Client: The target is FaeA-like protein: MGEDSKPGPTPRVSDDEIIDLFRDTDDPVLSTAEVAEQVPLKRRATYNRLRSLADEGRLESKQIGGRNTVWWLAESEKLQPQSFVE

The starting antibody Fv, numbered sequentially along each chain, is: VH: QVQLVQSGAEVKKPGASVKVSCKASGYTYTSNLIHWVRQAPGQGLEWMGTINLKNGKANYAQKFQGRVSMTRDTSTSTVYMELSSLRYEDTAVYYCARTVRDSDSGSDGSDEDVHLYWGQGTLVTVSS VL: QSVLTQPASVSGSPGQSITISCTGTSSNIGGYDFVSWYQQHPGKAPKLMIYEVSKRPSGVSSRFSGSKSGNTASLTISGLQAEDEADYYCFSYVFRGRLVFGGGTKLTVL

Predicted complex (target, then binder):
């Protein structure tokens, strides 16, 4: 349970919103810096959110160059084809 | 450090288009985001859209959808904003601004200051 | 039509303190720490006074301070001086690289 400011709902970018960044990208992976450009969080906070999502099995990660991480959707988060009237 | 240099003032007729350039220079661990903001005489600041200099993807404010196009040239580190079907109310100073992420390193755990750096502005006058 | 609500005007006498409010929602002010304040004198470009809610850039007087409580950010100017007479805009950086601005507040020094 997070601390909400009143009168609004929980203020932080949701996990689902972050996951949608990965669904919307044309790139096979996103770096922490690339995600930080799209969320109103600093790089350290962005990393912590992405790490949490990876620990929950929603993202996969690989550390590049010692201090940089790239992230991508876990298989369970990829959308299945749907029947779609166009 | 970070510098944004915009193209010069322009005078256009209603119905024409204008293309303003914004050349980014300077080294830092900066974001690739360049924003366009305008200010009509006597009015407030109005966000028009944001372009990513690295990949060229843009997000436009709903008000400008269909009339604005933002592009970039990575070889010169320049972004462009083109506004079409100009009206008298499009008379404004047009600013580019860059998100600056000034950190002690580029690493995942870096603390950073985040703010905007602004170009000098470009006056576009729409008159007959 | 601005996303963030500011009073249209405030006034104060030299030496007093004044506060300008900027009210939004949890999705632009309450949930984020990227609120900034800009000062604009007539005919001039906006000047950054406060970023990240409460930080001052180098060269900005300590008379300027910022804070946030809930969905409302505040700019406080202490020791008010004639040159502080200007328009003041709040701004926030939000999801997917979008920016939102307040409509501006005219500060008059009487």
């Amino acid at each position: 349970m997070g601390e909400d400011s009143k009168p609004g709902p929980t203020p932080r970018v949701s996990d689902d919103e972050i996951i949608d960044l990965f669904r919307d990208t044309d790139d096979p992976v996103l770096s922490t810096a690339e995600v930080a450009e799209q969320v109103p969080l600093k790089r350290r906070a962005t990393y912590n959110r992405l790490r949490s999502l990876a620990d929950e099995g929603r993202l996969e990660s690989k550390q590049i160059g010692g201090r940089n991480t790239v992230w991508w959707l876990a298989e369970s988060e990829k959308l299945q084809p749907q029947s779609f009237v166009e | 450090q970070v510098q944004l240099v915009q193209s010069g003032a322009e005078v256009k007729k209603p119905g024409a288009s204008v293309k303003v350039s914004c050349k980014a220079s300077g080294y830092t661990y900066t974001s690739n985001l360049i924003h366009w903001v305008r200010q009509a005489p006597g009015q407030g600041l109005e966000w028009m859209g944001t372009i990513n200099l690295k990949n060229g993807k843009a997000n436009y404010a709903q008000k400008f959808q269909g009339r604005v196009s933002m592009t970039r040239d990575t070889s010169t580190s320049t972004v462009y904003m083109e506004l079409s079907s100009l009206r008298y109310e499009d008379t404004a100073v047009y600013y580019c601004a860059r998100t600056v992420r000034d950190s002690d390193s580029g690493s995942d755990g870096s603390d950073e200051d985040v703010h905007l750096y602004w170009g000098q502005g470009t006056l576009v006058t729409v008159s007959s | 039509q601005s996303v963030l609500t500011q009073p249209a005007s405030v006034s104060g006498s030299p030496g007093q303190s004044i506060t300008i409010s900027c009210t939004g929602t949890s999705s632009n002010i309450g949930g984020y720490d990227f609120v900034s304040w800009y000062q604009q004198h007539p005919g001039k470009a906006p000047k950054l006074m406060i970023y990240e809610v409460s930080k001052r850039p180098s060269g900005v007087s300590s008379r300027f301070s910022g804070s946030k409580s809930g969905n409302t950010a505040s700019l406080t100017i202490s020791g008010l001086q004639a040159e502080d007479e200007a328009d003041y805009y709040c701004f926030s950086y939000v999801f997917r690289g979008r920016l939102v601005f307040g409509g501006g507040t005219k500060l008059t020094v009487l």

Consultant: All structures and outcomes here are computed predictions, with no measured affinities behind them.

Client: The first candidate is VH N32Y/VL G31F. VH N32 hydrogen-bonds to target E37 through side chain and backbone, while VL G31 grazes target P11 and R12. Would it bind better or worse?

Consultant: Worse, by prediction, so the starting design remains the baseline. Phenylalanine packs against target R12, but tyrosine keeps only the backbone bond to E37. Losing the asparagine's bond may contribute, though the replacements cannot be separated.

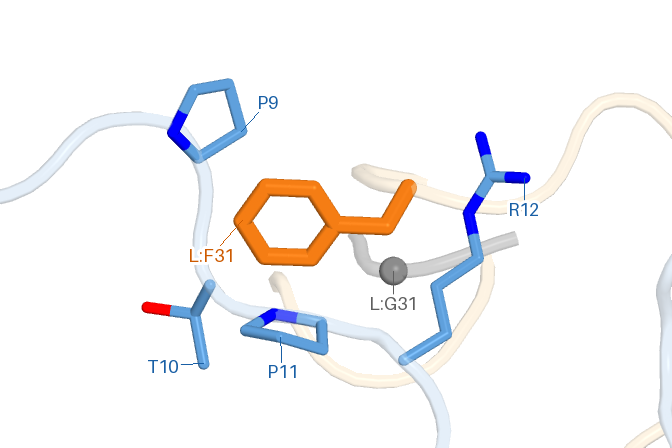
VL G31F near target P9 to R12, with the old side chain gray, the new one orange and target residues blue. Only one of the repeated predictions is pictured each time, with dashes for its possible hydrogen bonds; some don't hold up in repeat predictions, and the text doesn't count them.

Client: In CDR-H3, VH G106 makes a backbone hydrogen bond to target R43, and in CDR-L3, VL V94 brushes target P40. Does VH G106D/VL V94L reduce binding?

Consultant: No, predicted binding increases, and this becomes the baseline. Both positions keep their contacts. Aspartate may suit the positively charged target stretch from K42 to R44, but no new salt bridge appears to explain the gain.

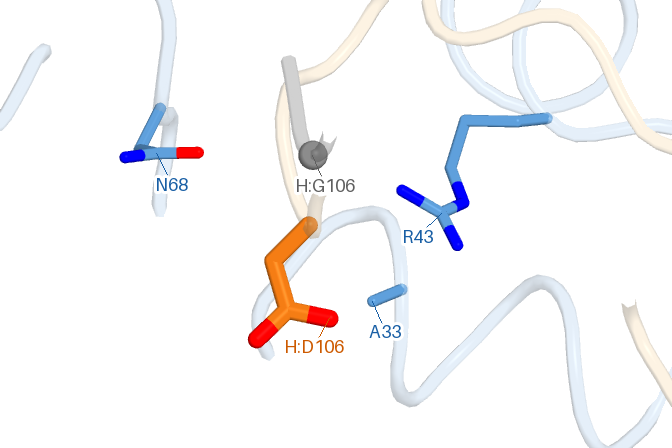
VH G106D with target A33, R43 and N68.

Client: VL Y93 now lies loosely against target E37, V39 and P40. How does VL Y93L affect the bound state?

Consultant: The modelled bound state is stabilised, so the baseline takes this leucine. It only skims target P40. A smaller nonpolar side chain may fit more easily here, though the contacts show no clear cause.

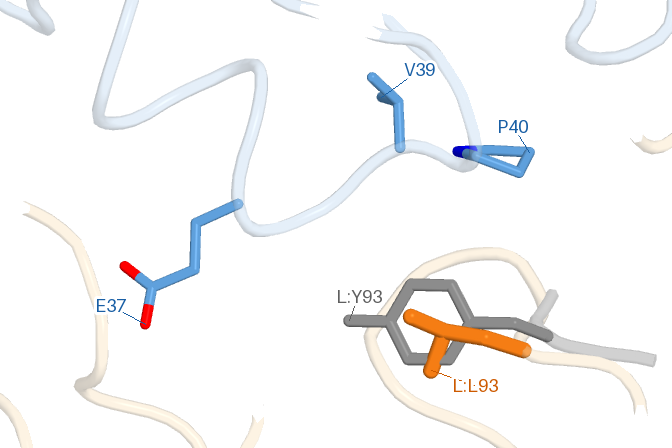
VL Y93L with target E37, V39 and P40.

Client: VH D106 bonds to target R43 through its backbone. VH E112 hydrogen-bonds to target K42 and R43, with packing and a salt bridge to the latter. How does VH D106G/E112D alter recognition?

Consultant: Predicted recognition is about unchanged, and the baseline stays. The hydrogen bonds survive, but the shorter VH D112 loses the packing and salt bridge. Apparently neither that bridge nor VH D106 is essential here.

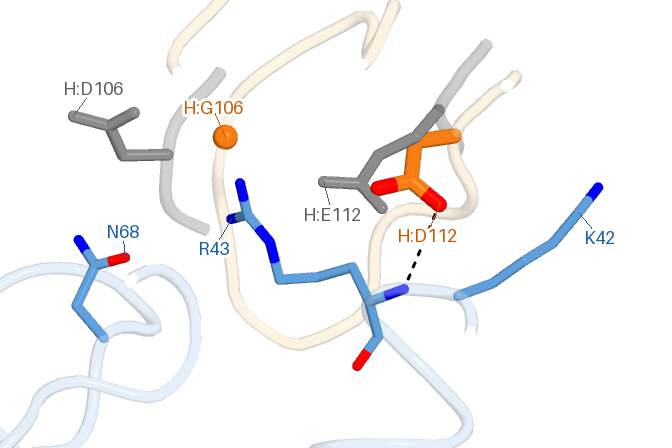
VH D106G/E112D with target K42, R43 and N68.

Client: VL F95 rests on target V13, E17, L21 and V39. Would VL F95R bind better or worse than the baseline?

Consultant: Far worse, in the prediction. Arginine forms a salt bridge with target E17 but gives up V13, L21 and V39. One charge pair probably cannot replace a ring covering that hydrophobic patch.

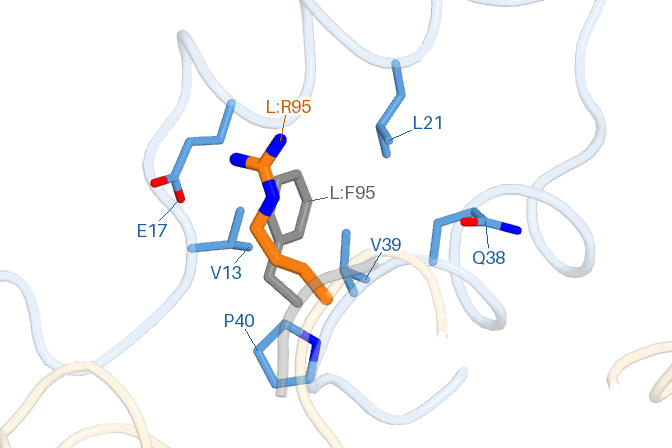
VL F95R with target V13, E17, L21 and V39.

Client: VH R101 packs against target A36 and hydrogen-bonds to the backbone of A36, V39 and L41. VL F95 covers that patch. Does VH R101L/VL F95V reduce binding?

Consultant: Yes, predicted binding drops sharply. Leucine finds no lasting contact, and valine packs only against target V13 and P40. Either could be responsible, but both replacements of VL F95 abandon target L21 and V39, suggesting that a large hydrophobic group matters.

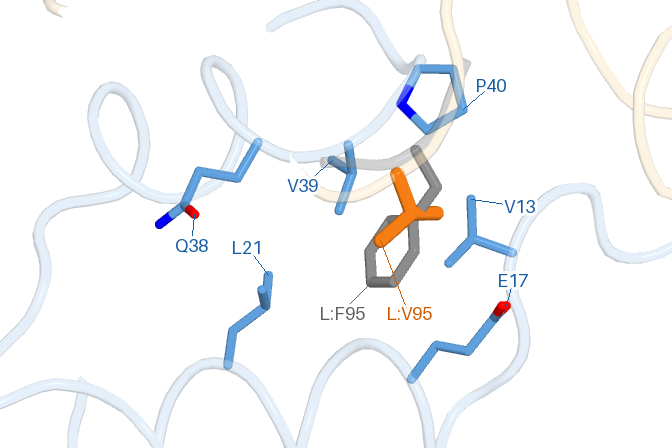
VL F95V with target V13, L21, V39 and P40.

Client: VH D108 hydrogen-bonds to target T32, R67 and T69 and lies against Y47 and N68. VL F34 packs against target P40, L41 and K42. What does VH D108H/VL F34D do to the bound state?

Consultant: It is predicted to be strongly destabilised, with no reliable docking arrangement to inspect. Histidine may disrupt the aspartate's polar network, and a charge may suit the ring's packing site poorly. Their shares are unknown.

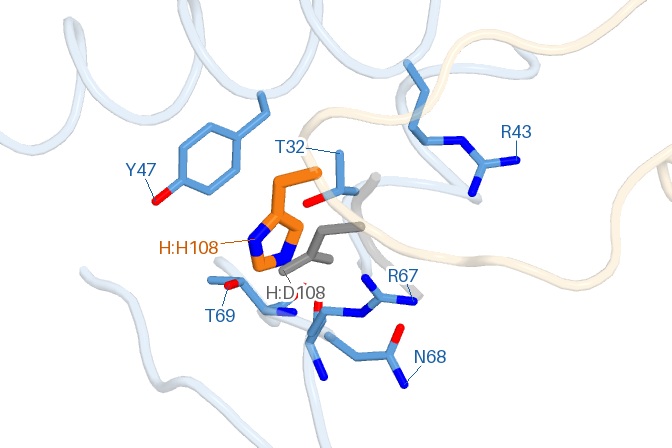
VH D108H with target T32, Y47, R67, N68 and T69.

Client: VH R101 has its three backbone partners, target A36, V39 and L41, while VH S103 grazes target R43. How does VH R101P/S103A alter recognition?

Consultant: Predicted recognition improves, and the pair joins the baseline. Proline only brushes target R43 and alanine has no stable contact, so the arginine's bonds are dispensable here. VH S105 gains a backbone bond to target R43, and VL L93 settles onto target P40. Proline may favourably stiffen CDR-H3, but neither replacement is isolated.

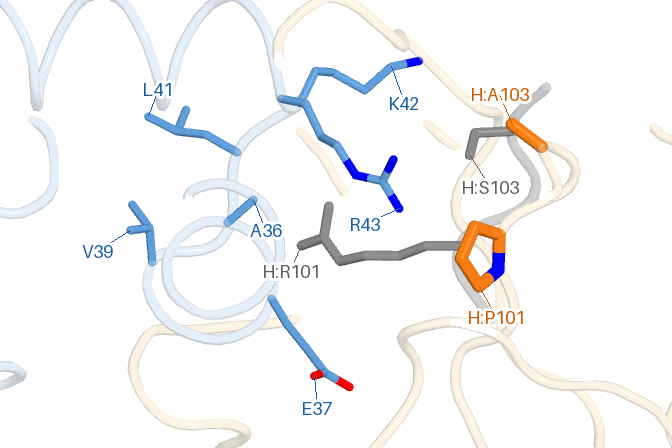
VH R101P/S103A with target A36, V39, L41 and R43.

Client: In CDR-H1, VH L33 packs against target E37 and bonds to it through the backbone. Would VH L33K bind better or worse?

Consultant: The prediction is far worse. Lysine still lies against target E37, but loses the backbone bond and forms no salt bridge. Fit seems to matter more here than opposite charge.

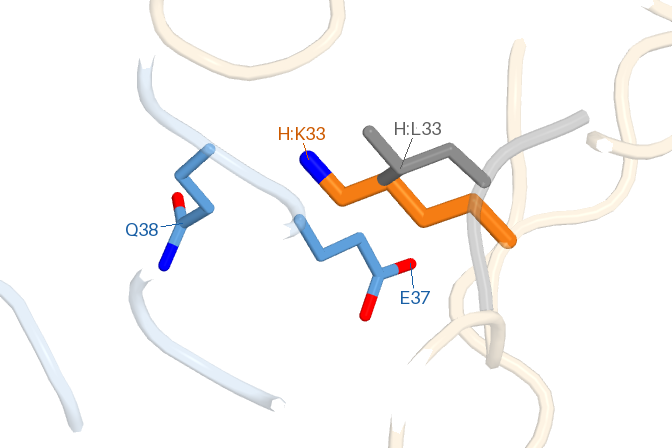
VH L33K with target E37 and Q38.

Client: VL L94 lightly touches target Q38, V39 and P40. Does the reversion VL L94V reduce binding?

Consultant: Yes, predicted binding falls. Valine still skims target V39 and P40, and VL F95 even gains a backbone bond to V39, so the contacts offer little explanation. This does suggest that the leucine contributed to the earlier paired gain.

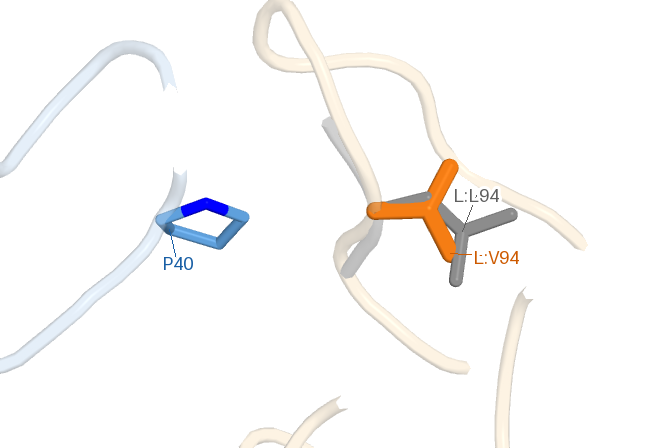
VL L94V beside target P40.

Client: VH S31 has only glancing contact with target E37. How does VH S31F affect the bound state?

Consultant: The modelled bound state is destabilised. The ring makes no more contact than serine, so it may just add hydrophobic bulk beside a charged residue.

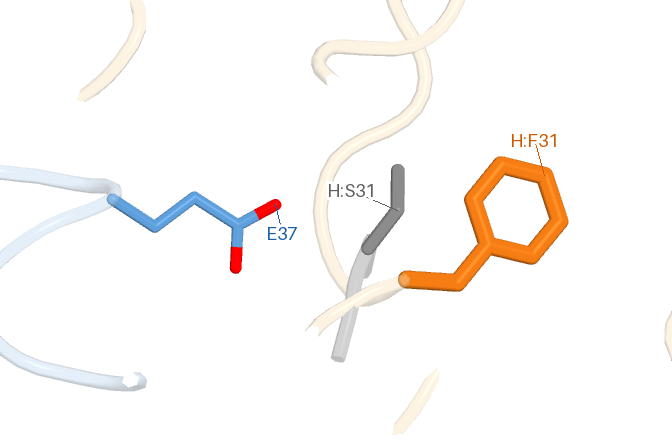
VH S31F beside target E37.

Client: VH E112 salt-bridges target R43 and bonds to K42. VL R96 salt-bridges target D24, packs against L21 and shares a backbone bond with Q38. How does VH E112Y/VL R96V alter recognition?

Consultant: Predicted recognition worsens greatly, leaving no trustworthy binding geometry. Two complementary charges go at once. Since aspartate was tolerated at VH 112, that bridge alone is an unlikely explanation; lost negative charge, tyrosine's bulk or the missing arginine could matter.

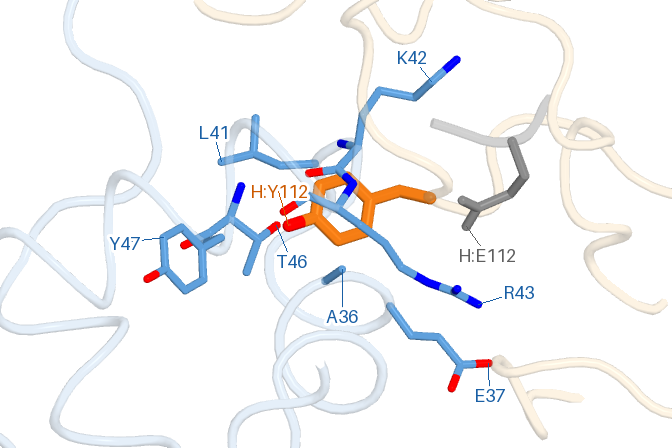
VH E112Y, laid onto the baseline's pose, with target K42, R43, T46 and Y47.

Client: In CDR-L1, VL G31 just reaches target T10, P11 and R12. Would VL G31D bind better or worse?

Consultant: Far worse, as modelled. Aspartate packs against target R12 and adds a backbone bond, but VH L33 loses its bond to target E37 and VL L93 its packing on target P40. Together with the phenylalanine candidate, this suggests the loop prefers glycine's small size or flexibility.

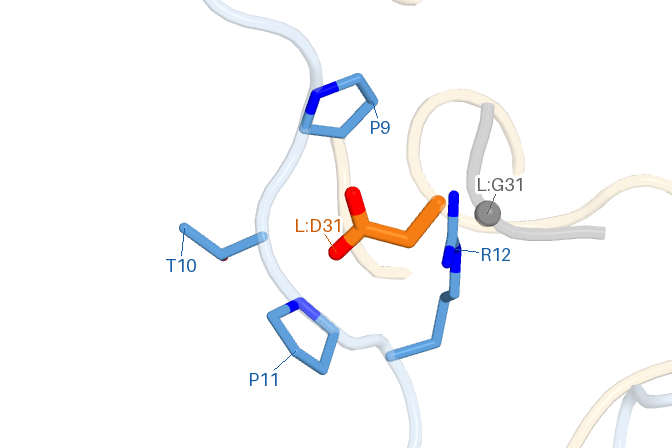
VL G31D with target P9 to R12.

Client: VH G109 grazes target R44, and VL R96 engages target L21, D24 and Q38. Does VH G109Y/VL R96I reduce binding?

Consultant: Yes, predicted binding falls steeply, and the complex cannot be placed with confidence. Isoleucine cannot pair with target D24, and tyrosine may crowd CDR-H3. Both candidates lacking VL R96 fare badly, though each carries another replacement.

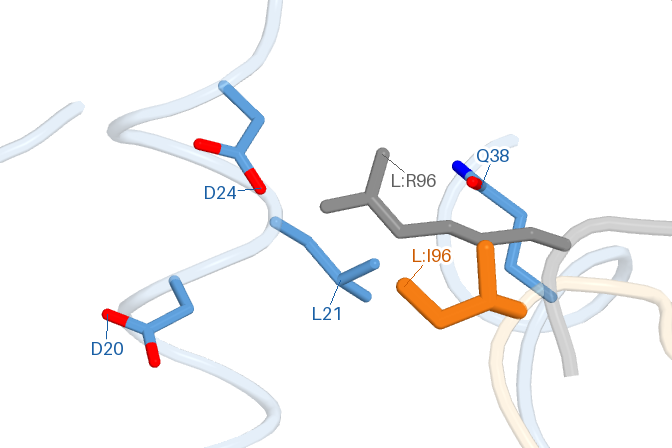
VL R96I with target D20, L21, D24 and Q38.

Client: VH L33 has its packing and backbone bond at target E37, and VL L94 brushes target Q38 to P40. What does VH L33T/VL L94G do to the bound state?

Consultant: The prediction is strong destabilisation. Threonine hydrogen-bonds to target E37 but loses leucine's contacts, glycine only grazes target Q38, and VL L93 loses its packing on target P40. This fits the preference for leucine seen separately at both positions.

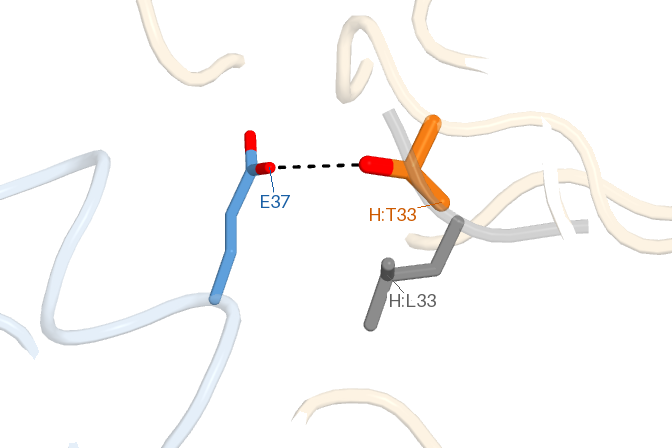
VH L33T beside target E37.

Client: VH D111 makes only slight contact with target K42 and R44. How does VH D111I alter recognition?

Consultant: Predicted recognition becomes much worse, with no dependable bound arrangement. Such light contact doesn't explain that. The aspartate may attract the basic stretch from a distance or support the loop's shape.

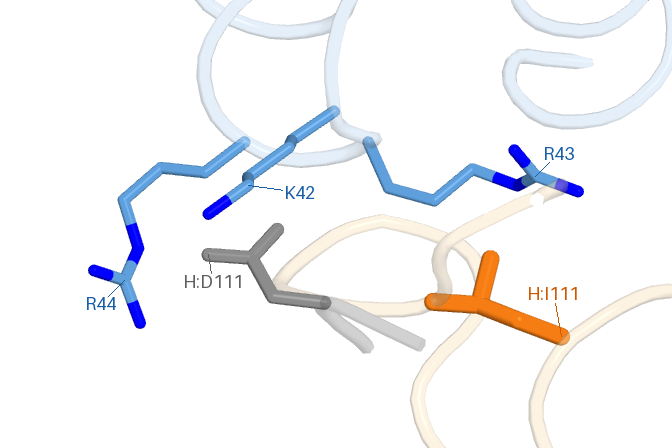
VH D111I with target K42, R43 and R44.

Client: VH S107 makes a backbone bond to target N68, and VL G30 skims target T10. Would VH S107A/VL G30N bind better or worse?

Consultant: Far worse, by prediction. Alanine bonds to target R43 instead and packs against R67, while asparagine brushes target P11. VH E112 loses its salt bridge and VH L33 its backbone bond, suggesting a wider shift that either replacement could cause.

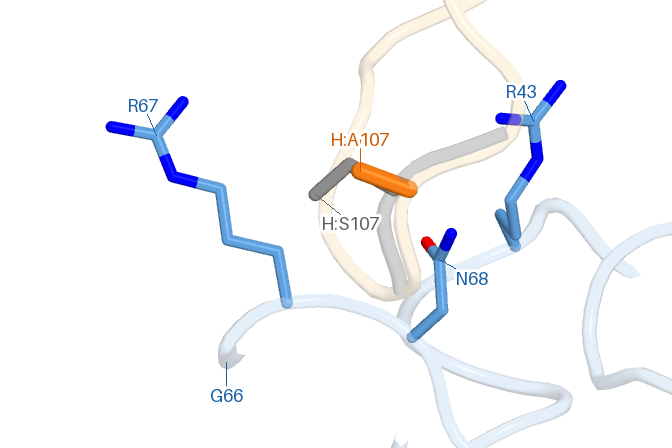
VH S107A with target R43, G66, R67 and N68.

Client: VH L33 sits against target E37, and VL F34 against target P40, L41 and K42. Does VH L33H/VL F34V reduce binding?

Consultant: Yes, predicted binding is greatly reduced, and no credible pose emerges. Histidine may fit poorly in leucine's place, and valine may be too small to cover the ring's site. The effects are inseparable.

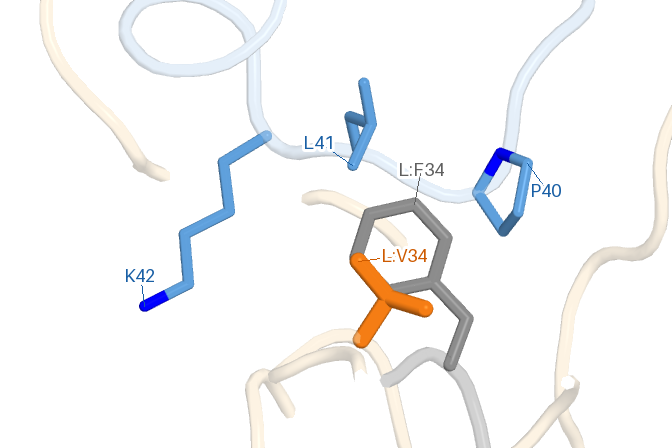
VL F34V with target P40, L41 and K42.

Client: Which design is best overall?

Consultant: The one carrying VH R101P/S103A/G106D and VL Y93L/V94L. It is predicted to bind far better than the start, with moderate confidence in its interface. Its sequence is: VH: QVQLVQSGAEVKKPGASVKVSCKASGYTYTSNLIHWVRQAPGQGLEWMGTINLKNGKANYAQKFQGRVSMTRDTSTSTVYMELSSLRYEDTAVYYCARTVPDADSDSDGSDEDVHLYWGQGTLVTVSS VL: QSVLTQPASVSGSPGQSITISCTGTSSNIGGYDFVSWYQQHPGKAPKLMIYEVSKRPSGVSSRFSGSKSGNTASLTISGLQAEDEADYYCFSLLFRGRLVFGGGTKLTVL

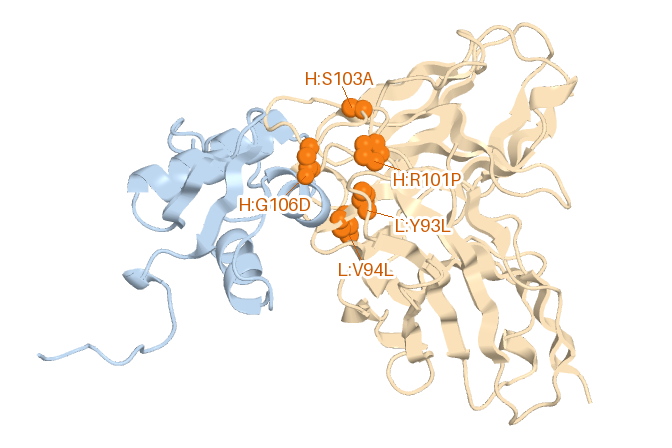
The final complex, with the target pale blue, the binder pale orange and side chains that differ from the start as orange spheres.

Client: What does this target want from a binder?

Consultant: The predictions favor hydrophobic cover for target V13, L21, V39 and P40: phenylalanine at VL 95, supported by the rings of VL Y32 and F34, with leucines at VL 93 and 94. At target E37, they favor leucine at VH 33.

Around these, the preferred model pairs charges: VH E112 and VL E52 with target R43 and K42, VL R96 with target D24, VH K57 with target D26, and VL D33 with target R12. VH D108 holds the polar site around target T32 and T69, and VH D111 is worth keeping acidic. Support for VH D108, VL F34 and VL R96 comes only from paired replacements, as does that for VH P101 and A103.

The predictions discourage trading packing residues for charged ones merely because an opposite charge is nearby, adding bulk at VH S31 or VL G31, and putting hydrophobic side chains in place of the acids at VH 111 and 112.